User: These are the two chains I want to understand. Target, bacterial thymidylate kinase: MFLAFEGVDGAGKSTQVRLLAQHLEGQGREVLLCREPGGTELGEELRRILLVTGGEMDSEVEVLLFMAARAQLCNKVIRPALEAGKVVISDRFLWSSVVYQGIVGGLGVEEVLAIGRVATRGLLPDLTVLVDLAPEDSHSGLDEDDRMESRGLDFQRQVREGFLSLAEEFPDNFSLIDGGGSVEQVHGRVIKALPQVQS
Starting binder, a nanobody: QVQLVESGGGLVQAGGSLRLSCTASGRTFSIEDMAWFRQAPGKEREFLATVNWENGNKYYMDSVKGRFTISRDKGKNTVYLQMDSLKPEDTAVYYCTALIDDYPLEFYWGQGTQVTVSS

Predicted complex (target, then binder):
Amino acid sequence: MFLAFEGVDGAGKSTQVRLLAQHLEGQGREVLLCREPGGTELGEELRRILLVTGGEMDSEVEVLLFMAARAQLCNKVIRPALEAGKVVISDRFLWSSVVYQGIVGGLGVEEVLAIGRVATRGLLPDLTVLVDLAPEDSHSGLDEDDRMESRGLDFQRQVREGFLSLAEEFPDNFSLIDGGGSVEQVHGRVIKALPQVQS
Amino acid sequence: QVQLVESGGGLVQAGGSLRLSCTASGRTFSIEDMAWFRQAPGKEREFLATVNWENGNKYYMDSVKGRFTISRDKGKNTVYLQMDSLKPEDTAVYYCTALIDDYPLEFYWGQGTQVTVSS
């Protein structure tokens, strides 16, 4: 079973990934957590290139680097883990590239998906959990200093709308989860969204 | 917001050692990586080393490999740079940076700490 978590920055995806991993391990499942870019020797080199630039690069260069790292991660890590019967949980995957570079970055949904199909050899998550949270709510404070940091909110609103539009266009690939409330409440919604697995 | 505070810089003679540290603090965040950069006067900022926060895997640029060691303490949200066999060309302002899951490819930067290596 291959799962991915998607959503705006600050939606709590990393916490929910860890809680889901703990839950599945408590049920006797082997779980592999992966992240992008990275997770292979080549992927870590590509991650370093992204780090060295400080994120300063054209959108098409960025997406191609993510796709190269993703290709190696799929071939060397994800596919072998799935073949061994493990649950793989990715904190972001292909749909992040579609939203960030395809929609918000302007490269196009179909163009990024076409590159992604080559990079993954058609591997997609069995389910993508979309943790939806308004960017205003990802900032817990009402402090004016926190309000000054909100200058990127228009970008994060575009990201959110991008994910929501993909969930509407590809409803079989997504489970939309309200990211509001306590960590435990969101975890409960994630558990309910999982497909039933027959032993 | 996340704040990064570097410490441990100073003046050292060539061949000497220094240990830099950088502590991340602030509201709830998830660190993915921490890294060290430096910038000498009149030069572009240079990436030095990075550590993966979850698994501890490390990468070094060839210019410092074998002389510098990056490490992290997850319990303290702290990354270290042990710098050995220092050379005058290592003189620079050293910056800590963090990649945070909340903002993909958004880097948080410290204010920097001066390292001066005298011949």
């Amino acid at each position: 079973m291959f799962l991915a978590f998607e959503g705006v920055d600050g939606a709590g995806k990393s916490t929910q990934v860890r809680l889901l991993a703990q839950h599945l391990e408590g049920q006797g499942r082997e779980v592999l957590l992966c992240r992008e870019p990275g997770g292979t020797e080549l992927g870590e080199e590509l991650r370093r290139i992204l780090l060295v630039t400080g994120g300063e690069m054209d959108s098409e260069v960025e997406v191609l680097l993510f796709m190269a790292a993703r290709a190696q991660l799929c071939n060397k890590v994800i596919r072998p883990a799935l073949e061994a019967g493990k649950v793989v949980i990715s904190d972001r995957f292909l749909w992040s590239s579609v939203v960030y570079q395809g929609i918000v970055g302007g490269l196009g949904v179909e163009e990024v998906l076409a590159i992604g199909r080559v990079a993954t050899r058609g591997l997609l998550p069995d389910l993508t959990v979309l943790v939806d949270l308004a960017p205003e709510d990802s900032h817990s404070g009402l402090d004016e200093d926190d309000r000054m940091e909100s200058r990127g909110l228009d970008f994060q609103r575009q990201v959110r709308e991008g994910f929501l539009s993909l969930a509407e266009e590809f409803p079989d690939n997504f489970s939309l989860i309200d990211g509001g409330g306590s960590v435990e409440q969101v975890h409960g919604r994630v558990i309910k969204a999982l497909p039933q697995v027959q032993s | 917001q996340v704040q990064l505070v570097e410490s441990g810089g100073g003046l050292v003679q060539a061949g000497g050692s220094l240990r830099l540290s950088c502590t991340a603090s602030g509201r709830t965040f998830s660190i993915e990586d921490m890294a060290w950069f430096r910038q000498a006067p009149g030069k572009e900022r240079e990436f030095l080393a990075t550590v993966n926060w979850e698994n501890g895997n490390k990468y070094y640029m060839d210019s410092v490999k074998g002389r510098f060691t990056i490490s992290r303490d997850k319990g303290k949200n702290t990354v270290y740079l042990q710098m050995d066999s220092l050379k005058p060309e290592d003189t620079a302002v050293y910056y800590c940076t963090a990649l945070i899951d909340d903002y993909p490819l958004e880097f948080y930067w410290g204010q920097g700490t001066q390292v001066t290596v005298s011949s």
What does the target surface under the binder look like?

Model: It is mixed. Helices supply Asp9, Gly10, Lys13 and Ser14, then Glu44, Arg47, Arg48, Leu50, Leu51 and Val52, with Tyr100 and Phe155 further on. Strands add Arg35, Glu36 and Asp91, and loops add Pro37, Gly54, Gly55 and Arg92. So greasy patches lie among charges of both signs. The enzyme phosphorylates thymidine monophosphate, a step in making DNA precursors. Every structure and outcome here is a computed prediction; nothing was measured at the bench. Residues are numbered straight along each chain, not by an antibody scheme.

User: The first mutant combines Thr28Gly and Glu32Phe in CDR1 with Pro104Ile in CDR3. What do the old residues touch?

Model: That can't be read, because the starting design has no reliably modelled pose. The mutant is predicted to stabilize the complex and becomes the template. Now the binder's Phe32 lies against target Arg35, Ile104 packs against target Tyr100, and Gly28 only grazes Gly12. A plausible reason is added nonpolar surface at 32 and 104, but the three substitutions arrive together, so none can be credited alone.

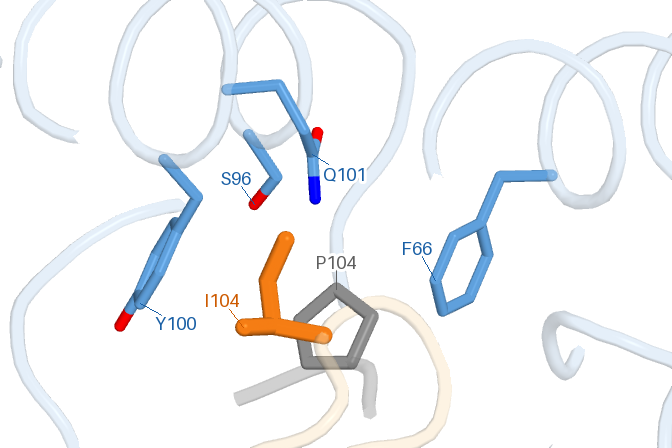
Pro104Ile, with the old side chain in gray, the new one in orange and target residues Phe66, Ser96, Tyr100 and Gln101 in blue; the old binder is laid onto the new pose. Each close-up shows one of several predicted models, with close polar atoms joined by dashes; the description keeps to bonds found in a majority of the models.

User: Next is Phe107His, near the end of CDR3. What is at stake?

Model: In the template, Phe107 packs on target Leu51, Gly54 and Gly55. The mutant comes out behind in the prediction, so phenylalanine stays. No dependable pose emerges for His107, so its contacts are unknown. Histidine is more polar, which probably suits this largely nonpolar spot less well.

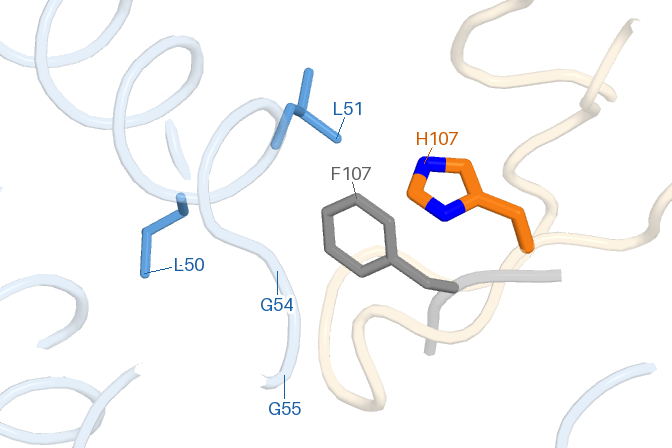
Phe107His beside target residues Leu50, Leu51, Gly54 and Gly55.

User: What about Ser30Asn in CDR1, one polar side chain for another?

Model: Ser30 hydrogen-bonds to target Ser14. With asparagine, the predicted stability is about level with the template's, and the substitution is not carried forward. Asn30 makes only light contact with Ser14 and Arg18. Elsewhere, the binder's Asp33 loses its packing on Leu51, and Leu105 loses Gly55 and Glu62. The similar polarity of the two side chains may explain the small effect, though the contacts alone would not have foretold a tie.

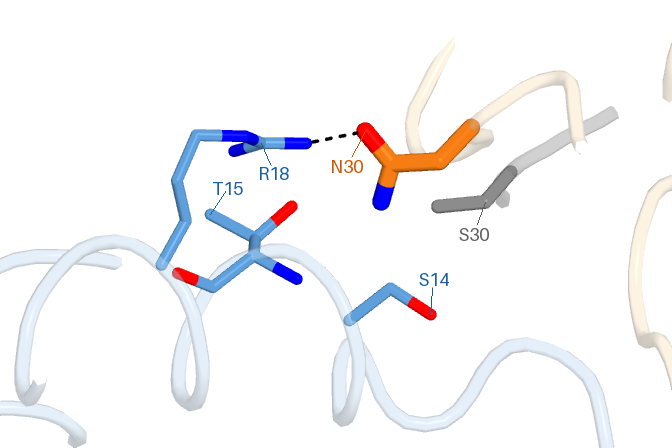
Ser30Asn near target residues Ser14, Thr15 and Arg18.

User: Now a triple mutant: Gly28Thr in CDR1, with Asp101Gly and Phe107Trp in CDR3.

Model: Gly28 barely reaches Gly12. Asp101 does more: it packs on target Arg92 and forms a salt bridge with it, although Asp9, of like charge, is close by. Phe107 covers Leu51, Gly54 and Gly55. Together the substitutions are predicted to destabilize the complex strongly, and the template is kept. The new contacts can't be placed with confidence. Glycine at 101 removes the negative charge that pairs with Arg92, a likely cost, but the trial can't divide the blame among the three.

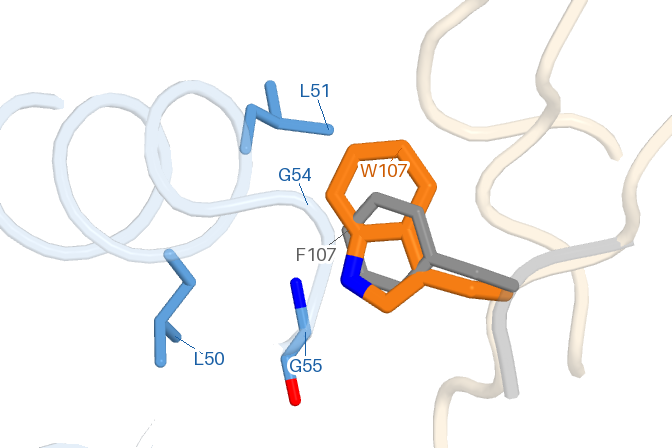
Phe107Trp, from the triple mutant, laid onto the earlier design's pose, with target residues Leu50, Leu51, Gly54 and Gly55.

User: Leu99His comes next, at the start of CDR3. What does the leucine do?

Model: It packs on target Leu51, one nonpolar side chain against another. The histidine mutant falls far behind in the prediction, so Leu99 remains. The model offers no trustworthy pose for the replacement. The likely problem is a polar ring where a greasy contact had been.

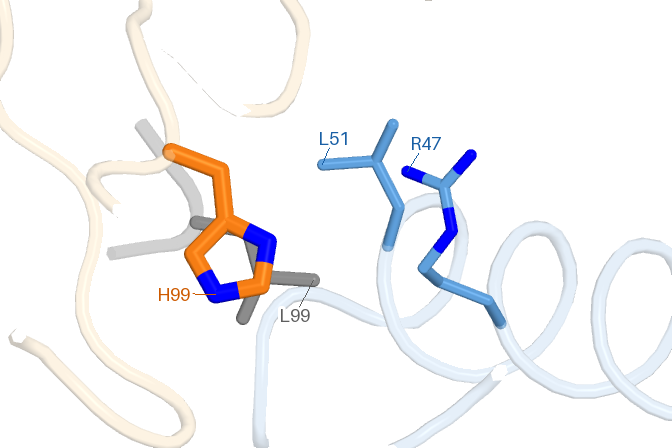
Leu99His beside target residues Arg47 and Leu51.

User: Back to position 107, this time with Phe107Val. The side chain shrinks but stays nonpolar.

Model: The phenylalanine still touches Leu51, Gly54 and Gly55 in the template. Valine comes out ahead in the prediction, and this mutant is the new template. Val107 keeps both glycines but gives up Leu51, while the whole pose shifts. The binder's Phe32 gains Glu36 and Arg47, and its framework Phe37 gains Val52. In exchange, Tyr59 loses Val52, and Tyr103 loses Phe66 and Arg92. Perhaps a smaller nonpolar side chain lets the binder settle better overall.

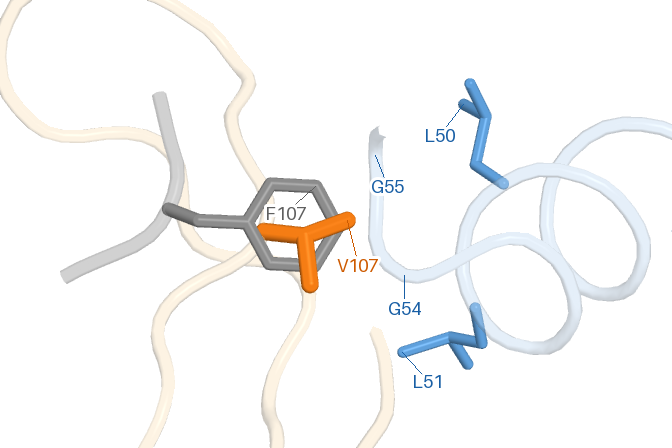
Phe107Val beside target residues Leu50, Leu51, Gly54 and Gly55.

User: Then Tyr103Gly, in the middle of CDR3. How much does that tyrosine contribute?

Model: It packs on target Val8, His139 and Gln156, and its side chain hydrogen-bonds to Ser138, His139 and Gln156. Its backbone also bonds to Arg92 and Tyr100. Glycine is predicted to destabilize the complex by a wide margin, so the template stands. Only the backbone bond to Arg92 survives, and the pose moves. Glycine has no side chain to replace the lost packing and hydrogen bonds, which probably accounts for much of the drop.

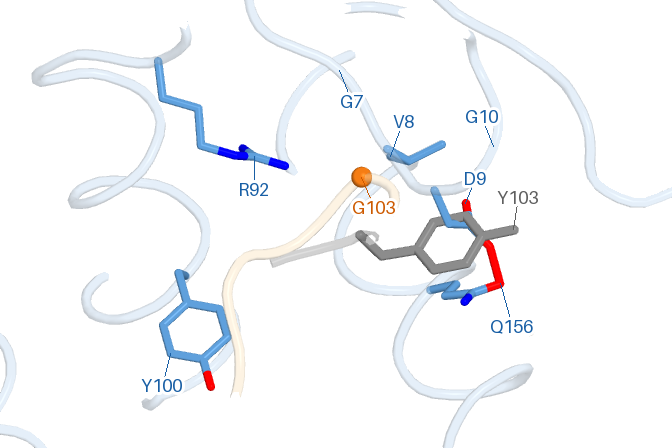
Tyr103Gly among target residues Gly7, Val8, Asp9, Gly10, Arg92, Tyr100 and Gln156.

User: The next mutant repeats Tyr103Gly and adds Asn55Ser in CDR2 and Leu105Ile in CDR3.

Model: Asn55 has no steady partner on the target at this stage, whereas Leu105 packs on Pro37 and Phe66. The combination comes out far behind, and nothing is carried forward. Its contacts can't be read reliably. Since Tyr103Gly alone already brings a large predicted loss, it may be enough to explain this one; the separate effects of Asn55Ser and Leu105Ile stay unknown.

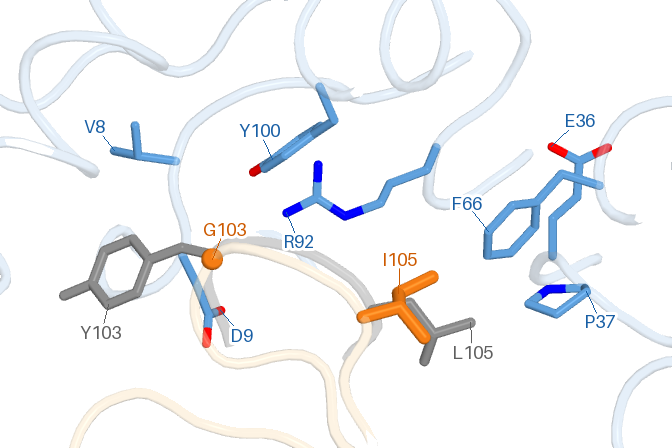
Tyr103Gly and Leu105Ile near target residues Val8, Asp9, Glu36, Pro37, Phe66, Arg92 and Tyr100.

User: What happens with Asn52Ser in CDR2?

Model: Asn52 hydrogen-bonds to target Glu44. The serine mutant is predicted to stabilize the complex, and it takes over as the template. Ser52 hydrogen-bonds to Arg47 instead, and the binder's Asn55 now picks up the bond to Glu44. There are losses too: Phe32's backbone bond to Arg47 and Val107's contact with Gly55. One reading is that the shorter polar side chain lets both charged target residues find a partner.

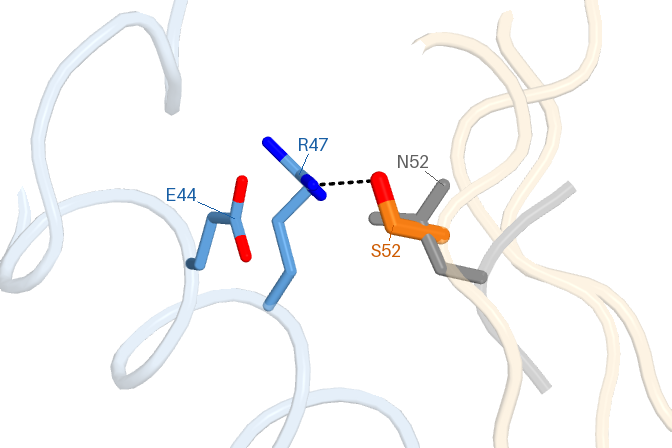
Asn52Ser beside target residues Glu44 and Arg47.

User: Phe32Asp puts an acid in CDR1, close to arginines. Does that suit the site?

Model: Phe32 packs on target Arg35, Glu36 and Arg47, so an acid would meet charges of both signs. The mutant is predicted to destabilize the complex strongly, and Phe32 is kept. No pose is reliable enough to show whether Asp32 finds an arginine. The likely cost is the broad aromatic surface, which the small, charged aspartate can't replace.

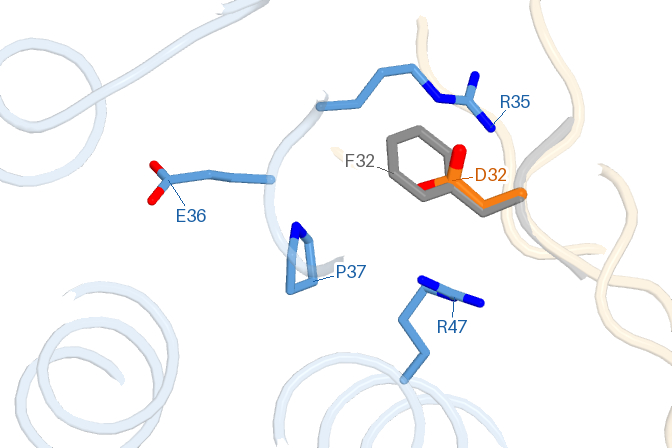
Phe32Asp laid onto the earlier design's pose, with target residues Arg35, Glu36, Pro37 and Arg47.

User: Leu99Ile looks much gentler: the same atoms, branched differently.

Model: In the current template, Leu99 reaches Arg47, Leu50 and Leu51. Even so, isoleucine lands far behind in the prediction, and leucine stays. The new contacts can't be resolved. Both side chains are equally greasy, so shape is the probable issue, though the contacts don't demonstrate it.

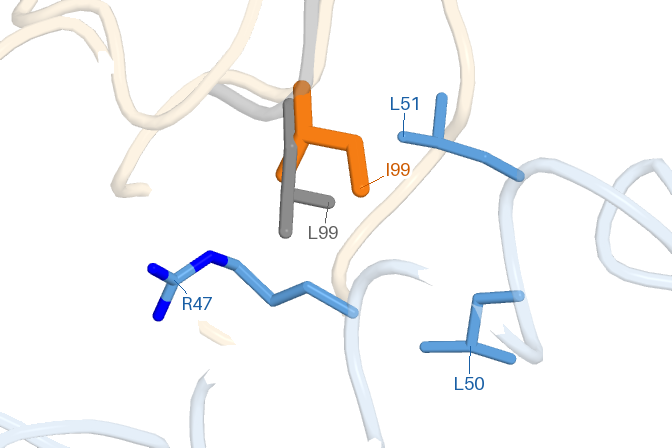
Leu99Ile beside target residues Arg47, Leu50 and Leu51.

User: Another triple: Arg27Trp and Gly28Ser in CDR1, plus Ile104Pro in CDR3.

Model: Arg27 merely brushes Ser140, and Gly28 brushes Asp9 and Gly10. Ile104 packs on Tyr100 and Phe155. The mutant comes out far behind, and the template is unchanged. Yet Trp27 gains contacts: its side chain hydrogen-bonds to the backbone of Ser140 and packs on Leu142. Ser28 has no steady contact, and Pro104 keeps Tyr100 but loses Phe155. Elsewhere, Asp101 gains a salt bridge with Arg35, and Tyr103 packs on Arg92 and Tyr100, while Ile31 loses its backbone bond to Arg35, Asp33 its packing on Arg47, and Leu99 its hold on Leu50. With gains and losses so mixed, the contacts don't settle the cause.

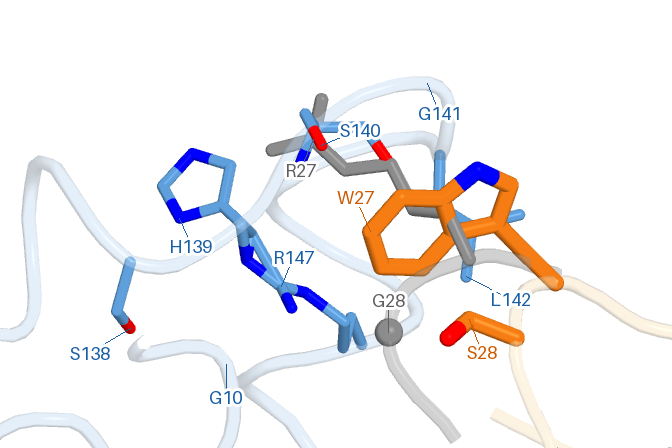
Arg27Trp and Gly28Ser near target residues Gly10, Ser138, His139, Ser140, Gly141, Leu142 and Arg147.

User: And Phe32Leu, Tyr103Gly and Ile104Leu together?

Model: Phe32 covers Arg35, Glu36 and Arg47; Tyr103 packs on Val8 and Gln156, with backbone bonds to Arg92 and Tyr100; Ile104 sits against Tyr100 and Phe155. The trio is predicted to destabilize the complex greatly, so all three old residues remain. Its pose is too uncertain to read. Losing the Tyr103 side chain probably hurts, as it did alone in the earlier template, but the two leucines can't be judged separately.

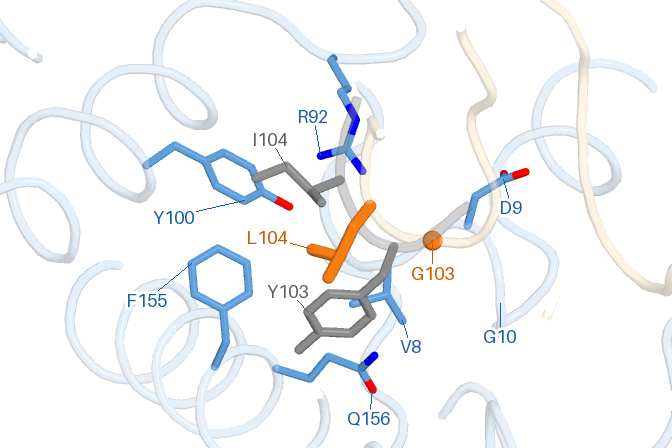
Tyr103Gly and Ile104Leu laid onto the earlier design's pose, with target residues Val8, Asp9, Gly10, Arg92, Tyr100, Phe155 and Gln156.

User: Leu99Ser makes position 99 small and polar. What then?

Model: The leucine's partners are still Arg47, Leu50 and Leu51. Serine comes out far behind in the prediction and is dropped. Its contacts can't be assigned with confidence. It offers much less nonpolar surface to the two target leucines, the likeliest reason for the loss.

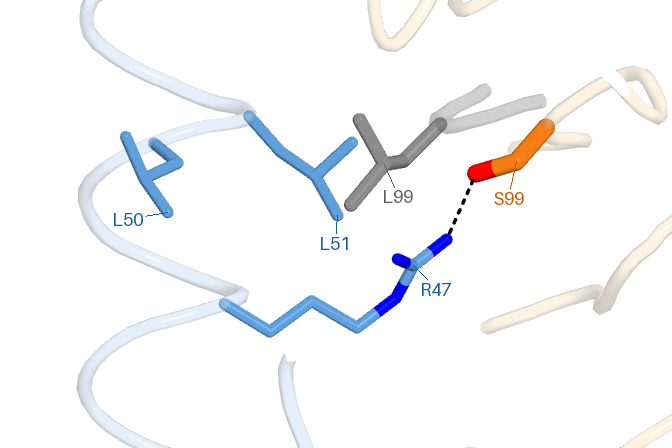
Leu99Ser beside target residues Arg47, Leu50 and Leu51.

User: Leu105Phe goes the other way, to a larger nonpolar side chain.

Model: Leu105 packs on Pro37 and Phe66. The phenylalanine mutant is predicted to destabilize the complex strongly, and the template holds. No firm pose shows where Phe105 goes. Greasiness is preserved, so the added bulk may simply fit poorly.

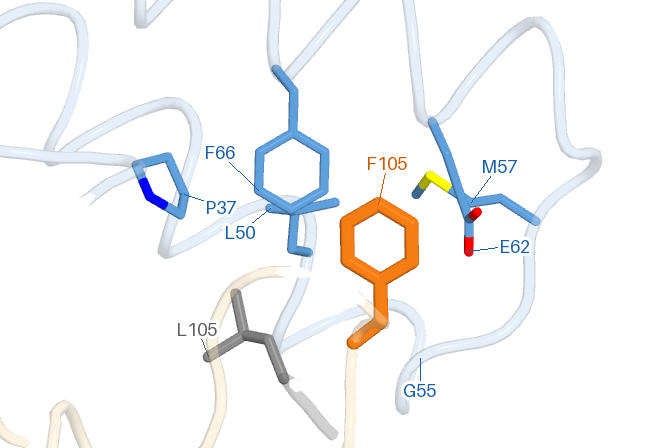
Leu105Phe among target residues Pro37, Leu50, Gly55, Met57, Glu62 and Phe66.

User: Which design is the overall best, then?

Model: The template left standing, with Thr28Gly, Glu32Phe, Asn52Ser, Pro104Ile and Phe107Val. It is predicted to be far more stable in complex than the start, with moderate confidence in its interface. Final binder: QVQLVESGGGLVQAGGSLRLSCTASGRGFSIFDMAWFRQAPGKEREFLATVSWENGNKYYMDSVKGRFTISRDKGKNTVYLQMDSLKPEDTAVYYCTALIDDYILEVYWGQGTQVTVSS

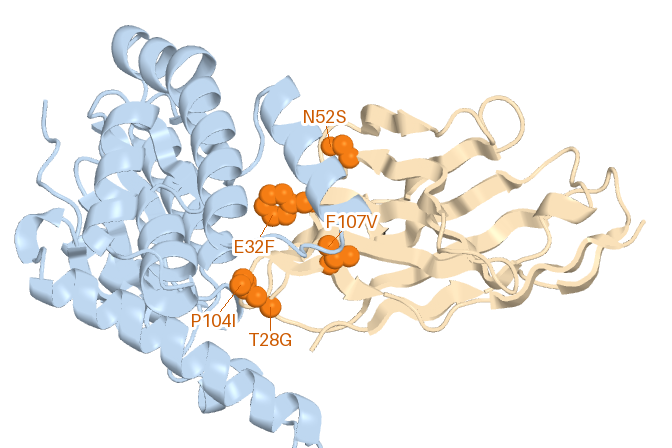
The whole final complex, with the target in pale blue, the binder in pale orange and the side chains that differ from the start as orange spheres.

User: What does this target want from a binder?

Model: The predictions favor a nonpolar CDR3 with a few well-placed polar groups. Leucine at 99 faces Arg47, Leu50 and Leu51, and histidine, isoleucine and serine each cost a lot there. Keep tyrosine at 103, since glycine alone is a large loss. Leucine at 105 suits Pro37 and Phe66 better than phenylalanine does; isoleucine was tried only in company. At 107, valine is favored over phenylalanine, and phenylalanine over histidine.

Phenylalanine at 32 covers Arg35, Glu36 and Arg47, and aspartate there is strongly disfavored. Isoleucine at 104 meets Tyr100 and Phe155, but its alternatives were only tested alongside other changes.

For the charges, serine at 52 bonds to Arg47 and is favored over asparagine, while Asn55 bonds to Glu44. Asp33 pairs with Arg47, and Asp101 with Lys13 and Arg92; keeping those acids is sensible, though neither was tested alone. Position 30 tolerates serine or asparagine. Above all, avoid polar or poorly shaped replacements at the nonpolar contacts, and don't assume that a bigger side chain, or one extra contact, will help.